The target is a toxin from Cyanophyceae.

Target sequence: MSKEHRNVKLTLQAEEEFLEIYLYGKENWGKERAELFIIALYERFRLLCNNPEIGRKRDEFYPGCRSWIFENYVIFYQIKDTELEIIGVIHGSKDINLSR

Starting nanobody, numbered sequentially along the chain: QVQLVEYGGGSVQAGGYLRLSCVASGSISSYAFLGWYRQAPGKERELVASIIGRTLKIYADSVKGRFTISRDNAKNTVYLQMNSLKPEDTAVYYCAAVPSAASGKRYWGQGTQVTVSS

A model of the two together, with the target as the first chain:
Amino acid sequence: MSKEHRNVKLTLQAEEEFLEIYLYGKENWGKERAELFIIALYERFRLLCNNPEIGRKRDEFYPGCRSWIFENYVIFYQIKDTELEIIGVIHGSKDINLSR
Amino acid sequence: QVQLVEYGGGSVQAGGYLRLSCVASGSISSYAFLGWYRQAPGKERELVASIIGRTLKIYADSVKGRFTISRDNAKNTVYLQMNSLKPEDTAVYYCAAVPSAASGKRYWGQGTQVTVSS
Repeated sequence: MSKEHRNVKLTLQAEEEFLEIYLYGKENWGKERAELFIIALYERFRLLCNNPEIGRKRDEFYPGCRSWIFENYVIFYQIKDTELEIIGVIHGSKDINLSR
Repeated sequence: QVQLVEYGGGSVQAGGYLRLSCVASGSISSYAFLGWYRQAPGKERELVASIIGRTLKIYADSVKGRFTISRDNAKNTVYLQMNSLKPEDTAVYYCAAVPSAASGKRYWGQGTQVTVSS
């Protein structure tokens, strides 16, 4: 089977949000569960690399942006030639257009 | 099945440095997670540093700025450079890998002792 053709890249803001999710999870779910969750979240970025067009178009949020729901979070990303750029990862309660 | 072997542990005076290495079976280029944990006597095992995917690194606050995780995919090796060591860094250090989160399986090395004396 073909390998991943795109690399995952997080913007600085997305890296900060990723860290915040880990810290929130440590406080609320415990270290072990928080660790597994951030690993699973990152693997979802990898799955999106393989099928990036499955995400919902979100041009109203950011031109060319797509989103994908993972658990209680929304992944916002952009498709580029050699990378999938993660531009945000926010809790679903903060995305008023989630139901669209 | 993943096998991990740690090298580089030992005793050092405070302020010193050590470099740990962890050699993995199979290609580490596709692993979802590579990391270093440590466990001091009577304490829980804690994450020290990790690489998630290829590039995202997370450090414990207690080691940020002093420790650096890196990887060499050609050698199937992950490193932990430990600078400015303190007595509270004394612990058994474990390498860990998660090839894929879907399995939910975290693999561990046998551990290597790091002792930092004042």

Every structure and binding outcome described here is computed, and none is measured.

The first variant makes two substitutions, Arg54Ser in CDR2 and Ser100Asn in CDR3. Arg54 only brushes the target's Asn7 and Tyr42, and Ser100 brushes its Glu43. The variant scores above the start and becomes the working design. Ser54 and Asn100 remain marginal, near Tyr42 and Glu43 respectively, and the binder's Ala101 loses its packing against Glu43. These contacts do not explain the gain, and neither substitution can be credited alone.

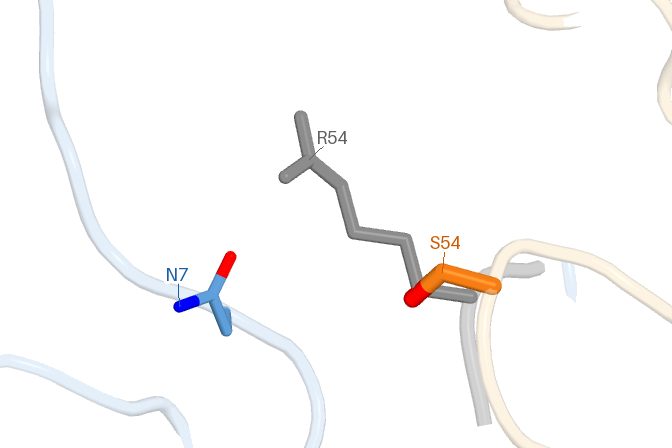
Arg54Ser beside target Asn7, with the old side chain in gray, the new one in orange and the target in blue. These views use one predicted model apiece and draw its polar contacts as dashes; only those that persist from model to model count as bonds in the text.

Next come Ile52Leu and Gly53Asn, neighbours in CDR2. Ile52 sits against the target's Phe18, Ile38 and Tyr42, while Gly53 grazes Tyr42. This pair scores below the working design. The variant has no reliably predicted placement on the target. Leucine branches farther from the backbone than isoleucine, and asparagine adds bulk where there was none, so either might disturb the fit around Tyr42.

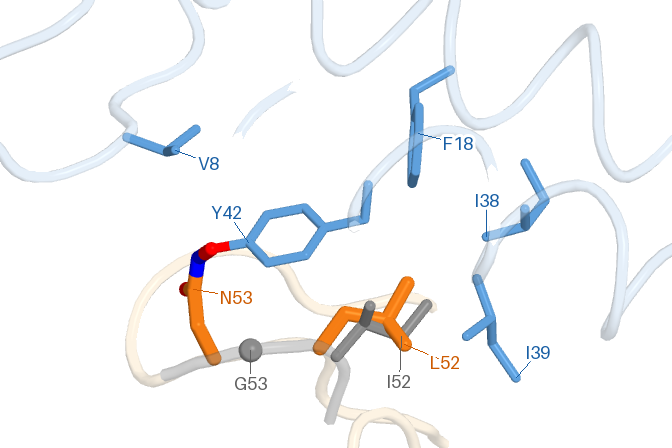
Ile52Leu and Gly53Asn, with target Val8, Phe18, Ile38, Ile39 and Tyr42.

Ala32Ser adds a hydroxyl to a CDR1 residue that rests against the target's Glu43. The result scores above the working design and is carried forward. Ser32 itself makes no consistent contact. Instead, the binder's Tyr31 now lies against target Tyr42 and Arg46, and its Ile58 meets target Leu19. The benefit is probably indirect, with a small change in the loop letting other side chains settle.

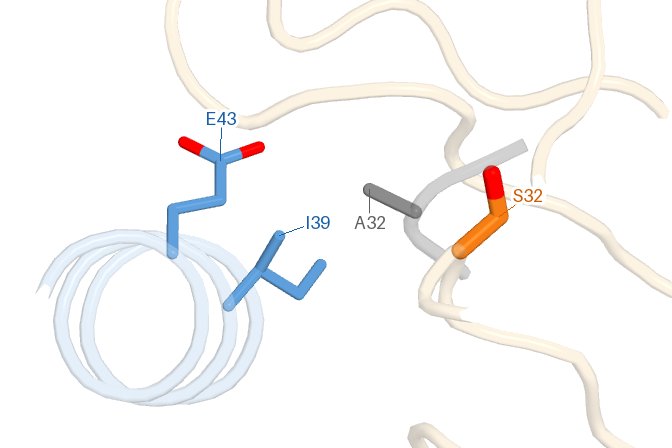
Ala32Ser, with target Ile39 and Glu43.

Phe33Met in CDR1 is combined with Leu56Val in CDR2. Phe33 covers the target's Glu35 and Ile39, and Leu56 lies against its Leu10, Phe18 and Tyr42. The variant scores about level with the working design, which stays unchanged. Both new residues keep the partners of the old ones, suggesting that these sites accept some variety among hydrophobic side chains.

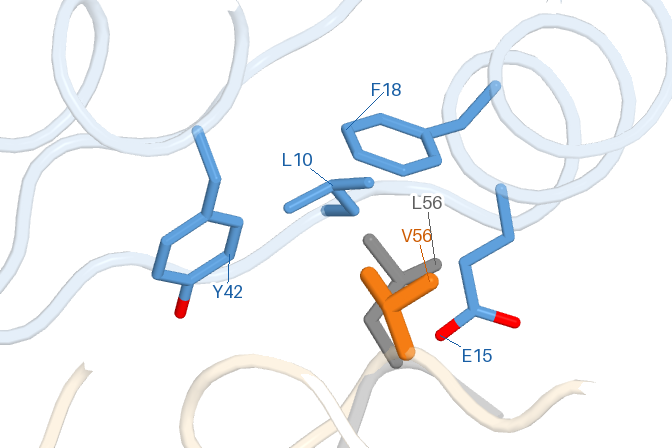
Leu56Val, with target Leu10, Glu15, Phe18 and Tyr42.

Phe33Trp enlarges the ring over target Glu35 and Ile39, while Asn100Arg replaces a CDR3 residue in faint contact with Ile39 and Glu43. Together they score below the working design. Trp33 additionally reaches Ile38, and the binder's Ser32 gains a hydrogen bond to Glu43, but Arg100 forms no salt bridge with that glutamate. Meanwhile, binder Tyr31 loses Tyr42 and Arg46, and Ile52 loses Ile38. The new contacts seem to come at the expense of more useful ones.

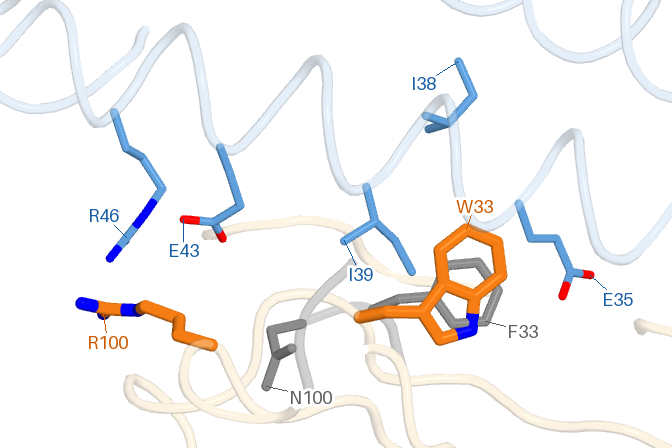
Phe33Trp and Asn100Arg, with target Glu35, Ile38, Ile39, Glu43 and Arg46.

The next variant pairs Ile58Val in CDR2 with Val98Trp in CDR3. Ile58 contacts the target's Leu19 and Tyr22, and Val98 contacts its Ile39. It scores far below the working design. The modelling cannot settle on a dependable arrangement of the two proteins. Tryptophan may be too large for the space beside Ile39, though shortening residue 58 could also contribute.

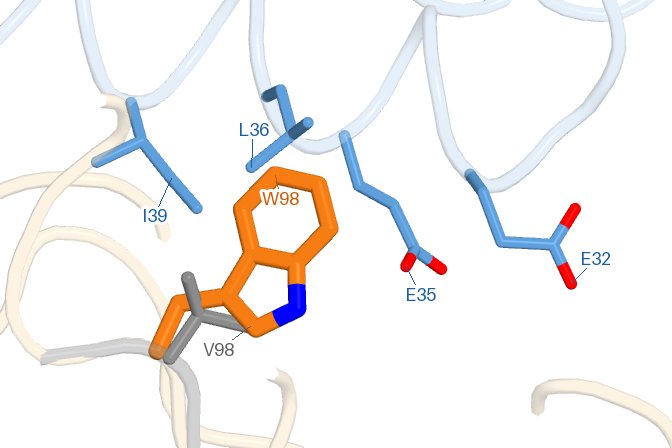
Val98Trp, with the variant laid onto the earlier design's pose, near target Glu32, Glu35, Leu36 and Ile39.

Tyr31Trp and Phe33Val both alter CDR1, where Tyr31 leans on the target's Tyr42 and Arg46 and Phe33 on its Glu35 and Ile39. The combination falls far below the working design in score. Here too the binder's placement is uncertain, so new contacts cannot be read. Valine might leave a gap over Ile39, or tryptophan might fit poorly near Arg46, and the two effects cannot be separated.

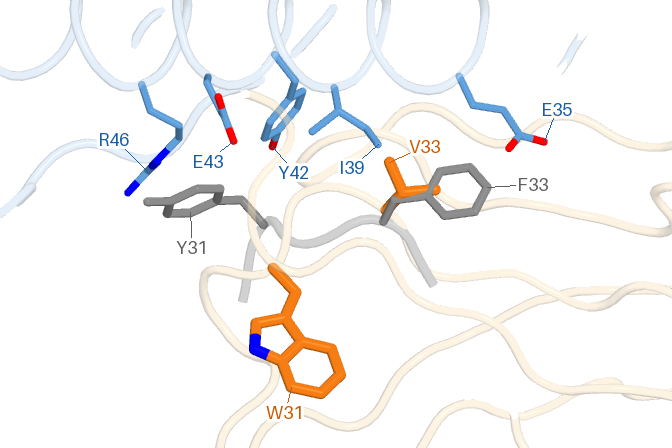
Tyr31Trp and Phe33Val, with the variant laid onto the earlier design's pose, near target Glu35, Ile39, Tyr42, Glu43 and Arg46.

Tyr31Phe removes the hydroxyl from the ring that meets target Tyr42 and Arg46, and Gly53Ser adds a side chain at the edge of Tyr42. This variant scores far below the working design. Phe31 keeps both partners and adds target Val8, and Ser53 touches and hydrogen-bonds to Tyr42, yet the binder's Ile52 loses Phe18. A side chain at 53 may push CDR2 off its hydrophobic seat. That would fit the earlier asparagine variant, although position 53 changes alone in neither.

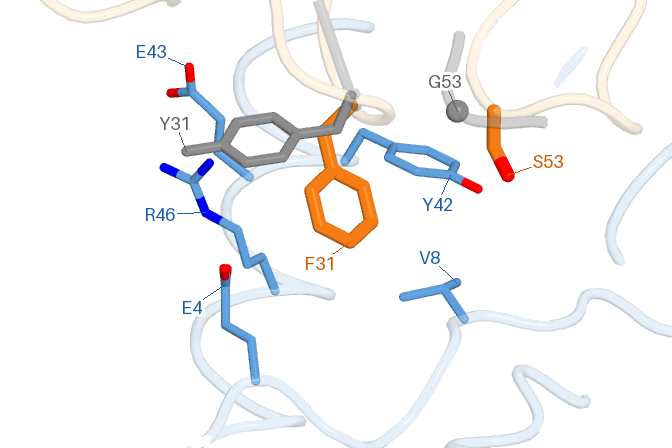
Tyr31Phe and Gly53Ser, with target Glu4, Val8, Tyr42, Glu43 and Arg46.

Asn100Gly strips the side chain from a CDR3 residue that only skims the target's Ile39 and Glu43. It scores below the working design. Gly100 remains just as peripheral, and binder Ser32 gains a hydrogen bond to Glu43, but Tyr31 loses target Tyr42 and Arg46, and Ile58 loses Leu19. The same CDR1 shift appears in the variant carrying Arg100, so asparagine may help by holding the loops in position.

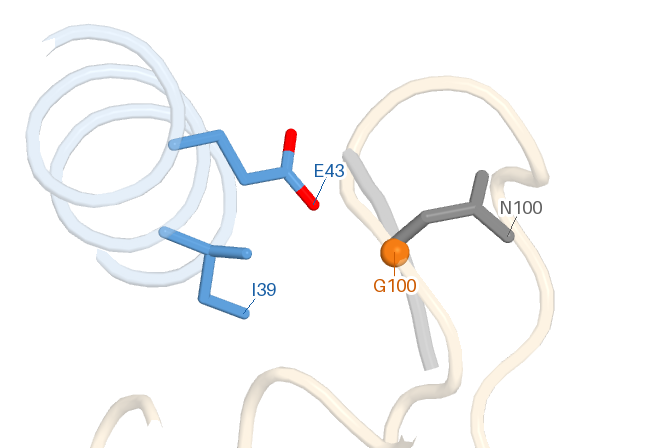
Asn100Gly, with target Ile39 and Glu43.

Ile52Val removes a single carbon from the CDR2 side chain that spans target Phe18, Ile38 and Tyr42. The score drops below that of the working design. Val52 reaches only Tyr42, and a new contact between framework Leu47 and target Tyr22 does not make up the difference. Isoleucine's length appears necessary to fill this hydrophobic patch.

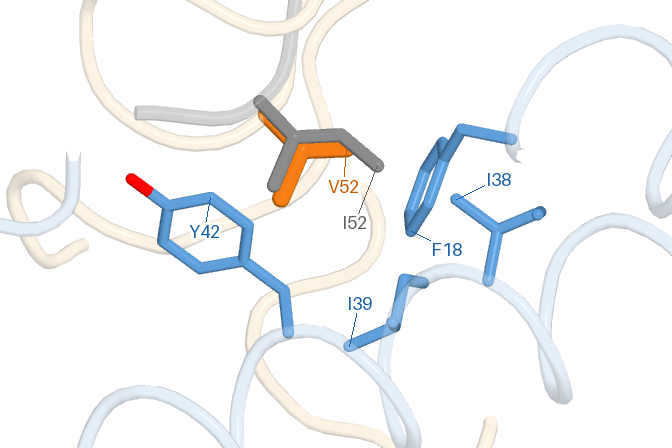
Ile52Val, with target Phe18, Ile38, Ile39 and Tyr42.

Arg106Ser changes the CDR3 residue that forms a salt bridge with the target's Glu35. On its own, it scores far below the working design. No trustworthy model of the complex emerges. Serine is probably too short to reach Glu35, which would leave this end of the interface without an anchor.

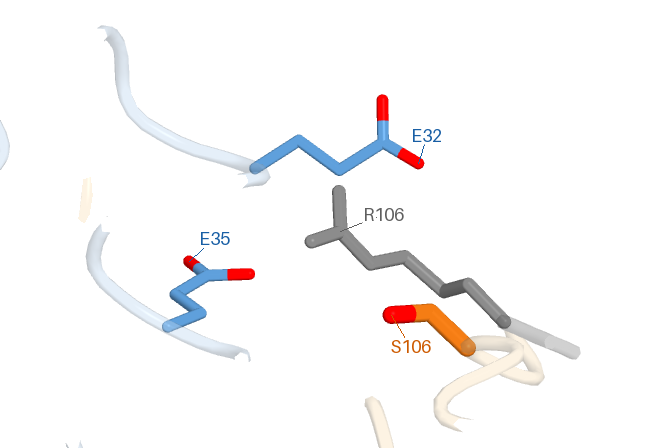
Arg106Ser, with target Glu32 and Glu35.

Tyr31Asp in CDR1 comes with Ala101Leu in CDR3. Tyr31 contacts the target's Tyr42 and Arg46, while Ala101 nestles against its Ile39 and Ala40 and makes a backbone hydrogen bond to Glu43. The variant scores below the working design. The binder is modelled in a different pose, with Asp31 forming a salt bridge to target Lys26 and Leu101 lying against Leu19 and Tyr22. Leucine may not fit the snug alanine site, or the new charge may favor another location.

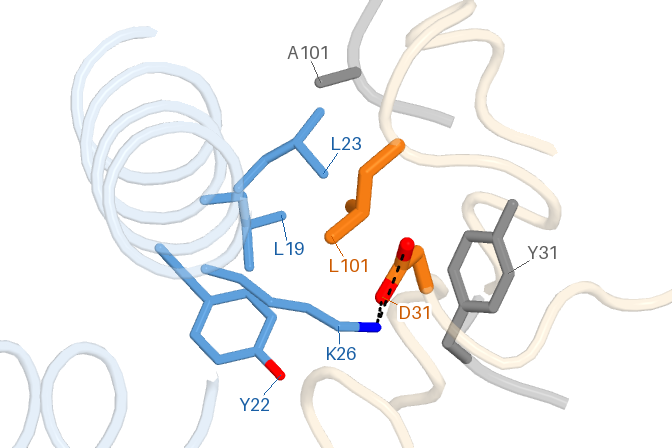
Ala101Leu and Tyr31Asp, with the old binder laid onto the new pose, near target Leu19, Tyr22, Leu23 and Lys26.

Thr55Ser trims a CDR2 residue that grazes target Glu15, and Arg106Tyr replaces the arginine paired with target Glu35. This variant scores above the working design and takes its place. Ser55 has no lasting contact. Tyr106 hydrogen-bonds to Glu35 and also lies against the target's Glu32 and Leu36. In the framework, Tyr37 gains contact with Glu35, and Glu44 forms a salt bridge with target Lys31.

The contacts point to the tyrosine, though it is not tested alone. Taken with the serine result, they suggest that position 106 needs reach and a hydrogen-bond donor more than a positive charge, with a ring adding useful surface.

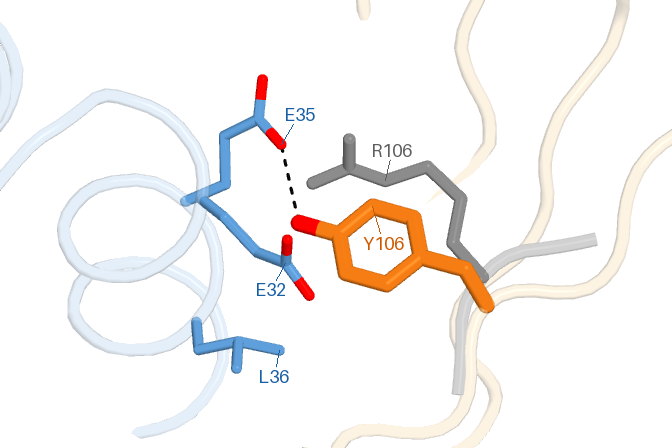
Arg106Tyr, with target Glu32, Glu35 and Leu36.

Tyr31Trp returns, now alongside Gly104Trp in CDR3. In the current working design, Tyr31 rests on target Arg46 and Gly104 lies just within reach of Leu36. The pair scores far below that design. Trp31 keeps only a faint contact with Arg46, although binder Ser30 gains a backbone hydrogen bond to it. Trp104 occupies the target's Ile39 and Ala40, while Ala101 loses both, along with its hydrogen bond to Glu43, and merely rests against that residue. The large ring appears to displace Ala101, though Trp31 may share the cost.

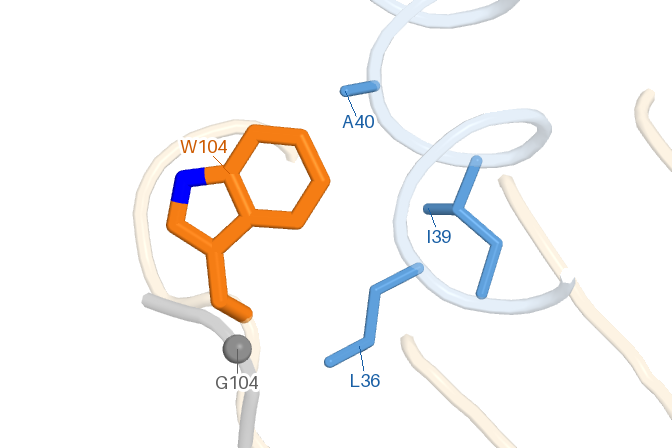
Gly104Trp, with the old binder laid onto the new pose, near target Leu36, Ile39 and Ala40.

Tyr31Asn changes the CDR1 contact with target Arg46, and Leu56Met changes the CDR2 contact with Leu10, Phe18 and Tyr42. The variant scores roughly even with the working design and is not adopted. Asn31 still meets Arg46. Met56 keeps Phe18 and Tyr42 while trading Leu10 for Glu15, and binder Ile52 adds target Ile39. A ring at 31 therefore seems dispensable, at least in this pairing.

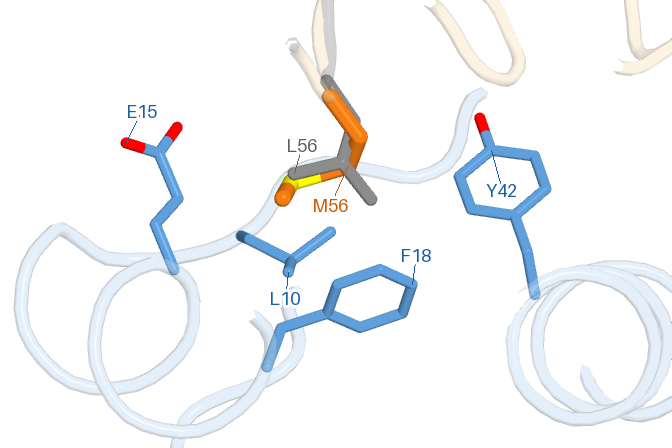
Leu56Met, with target Leu10, Glu15, Phe18 and Tyr42.

Leu56Gly removes the CDR2 side chain that covers target Leu10, Phe18 and Tyr42. It scores far below the working design. Gly56 retains only a glancing contact with Tyr42. Since variants with valine or methionine here hold their score, the likely requirement is enough hydrophobic bulk to cover Phe18 and Tyr42. Glycine may also loosen the loop.

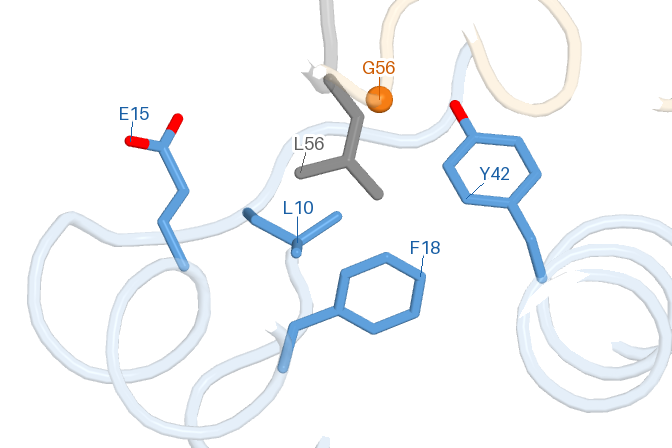
Leu56Gly, with target Leu10, Glu15, Phe18 and Tyr42.

The best design overall carries Ala32Ser, Arg54Ser, Thr55Ser, Ser100Asn and Arg106Tyr. It scores far above the start, and its interface is predicted with moderate confidence.

Final sequence: QVQLVEYGGGSVQAGGYLRLSCVASGSISSYSFLGWYRQAPGKERELVASIIGSSLKIYADSVKGRFTISRDNAKNTVYLQMNSLKPEDTAVYYCAAVPNAASGKYYWGQGTQVTVSS

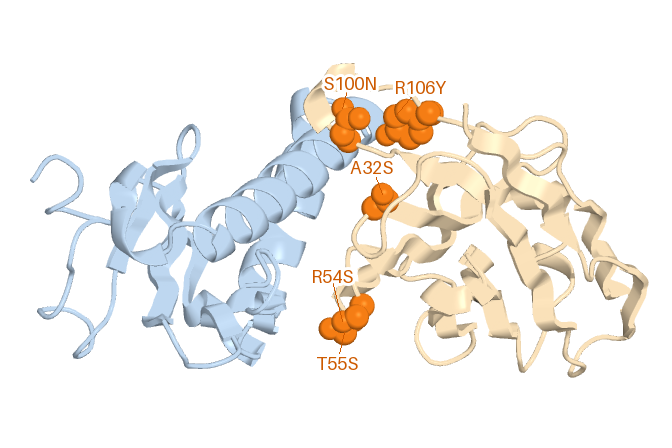
The whole final complex, with the target in pale blue, the binder in pale orange and the side chains that differ from the start as orange spheres.

On this target, the predictions favor hydrophobic cover from CDR2. That means isoleucine at binder position 52 against target Phe18, Ile38 and Tyr42, and a medium-sized nonpolar residue at 56 against Phe18 and Tyr42. Beside them, binder Ile58 meets Leu19 and Tyr22. The target's Ile39 is surrounded by the binder's Phe33, Val98 and Ala101, the last fitting closely enough for its backbone to bond with Glu43.

The predictions also favor a long hydrogen-bond donor at binder position 106, with tyrosine in the best design reaching target Glu35 and covering Glu32 and Leu36. The framework supports this end, with Tyr37 bonding to Glu35, and Glu44 and the backbone of Arg45 holding target Lys31. Binder Ser32 and Asn100 appear to help indirectly, while position 31, beside target Arg46, accepts tyrosine or asparagine.

The changes to avoid for predicted binding are shortening binder residue 52, reducing 56 to glycine or 106 to serine, and putting glycine at 100. With less certainty, because they are tested only in pairs, the predictions also disfavor a side chain at 53 and added bulk at 31, 33, 98, 101 or 104. A new contact is rarely worth having here if it displaces the existing fit around the target's Phe18, Ile39 and Tyr42.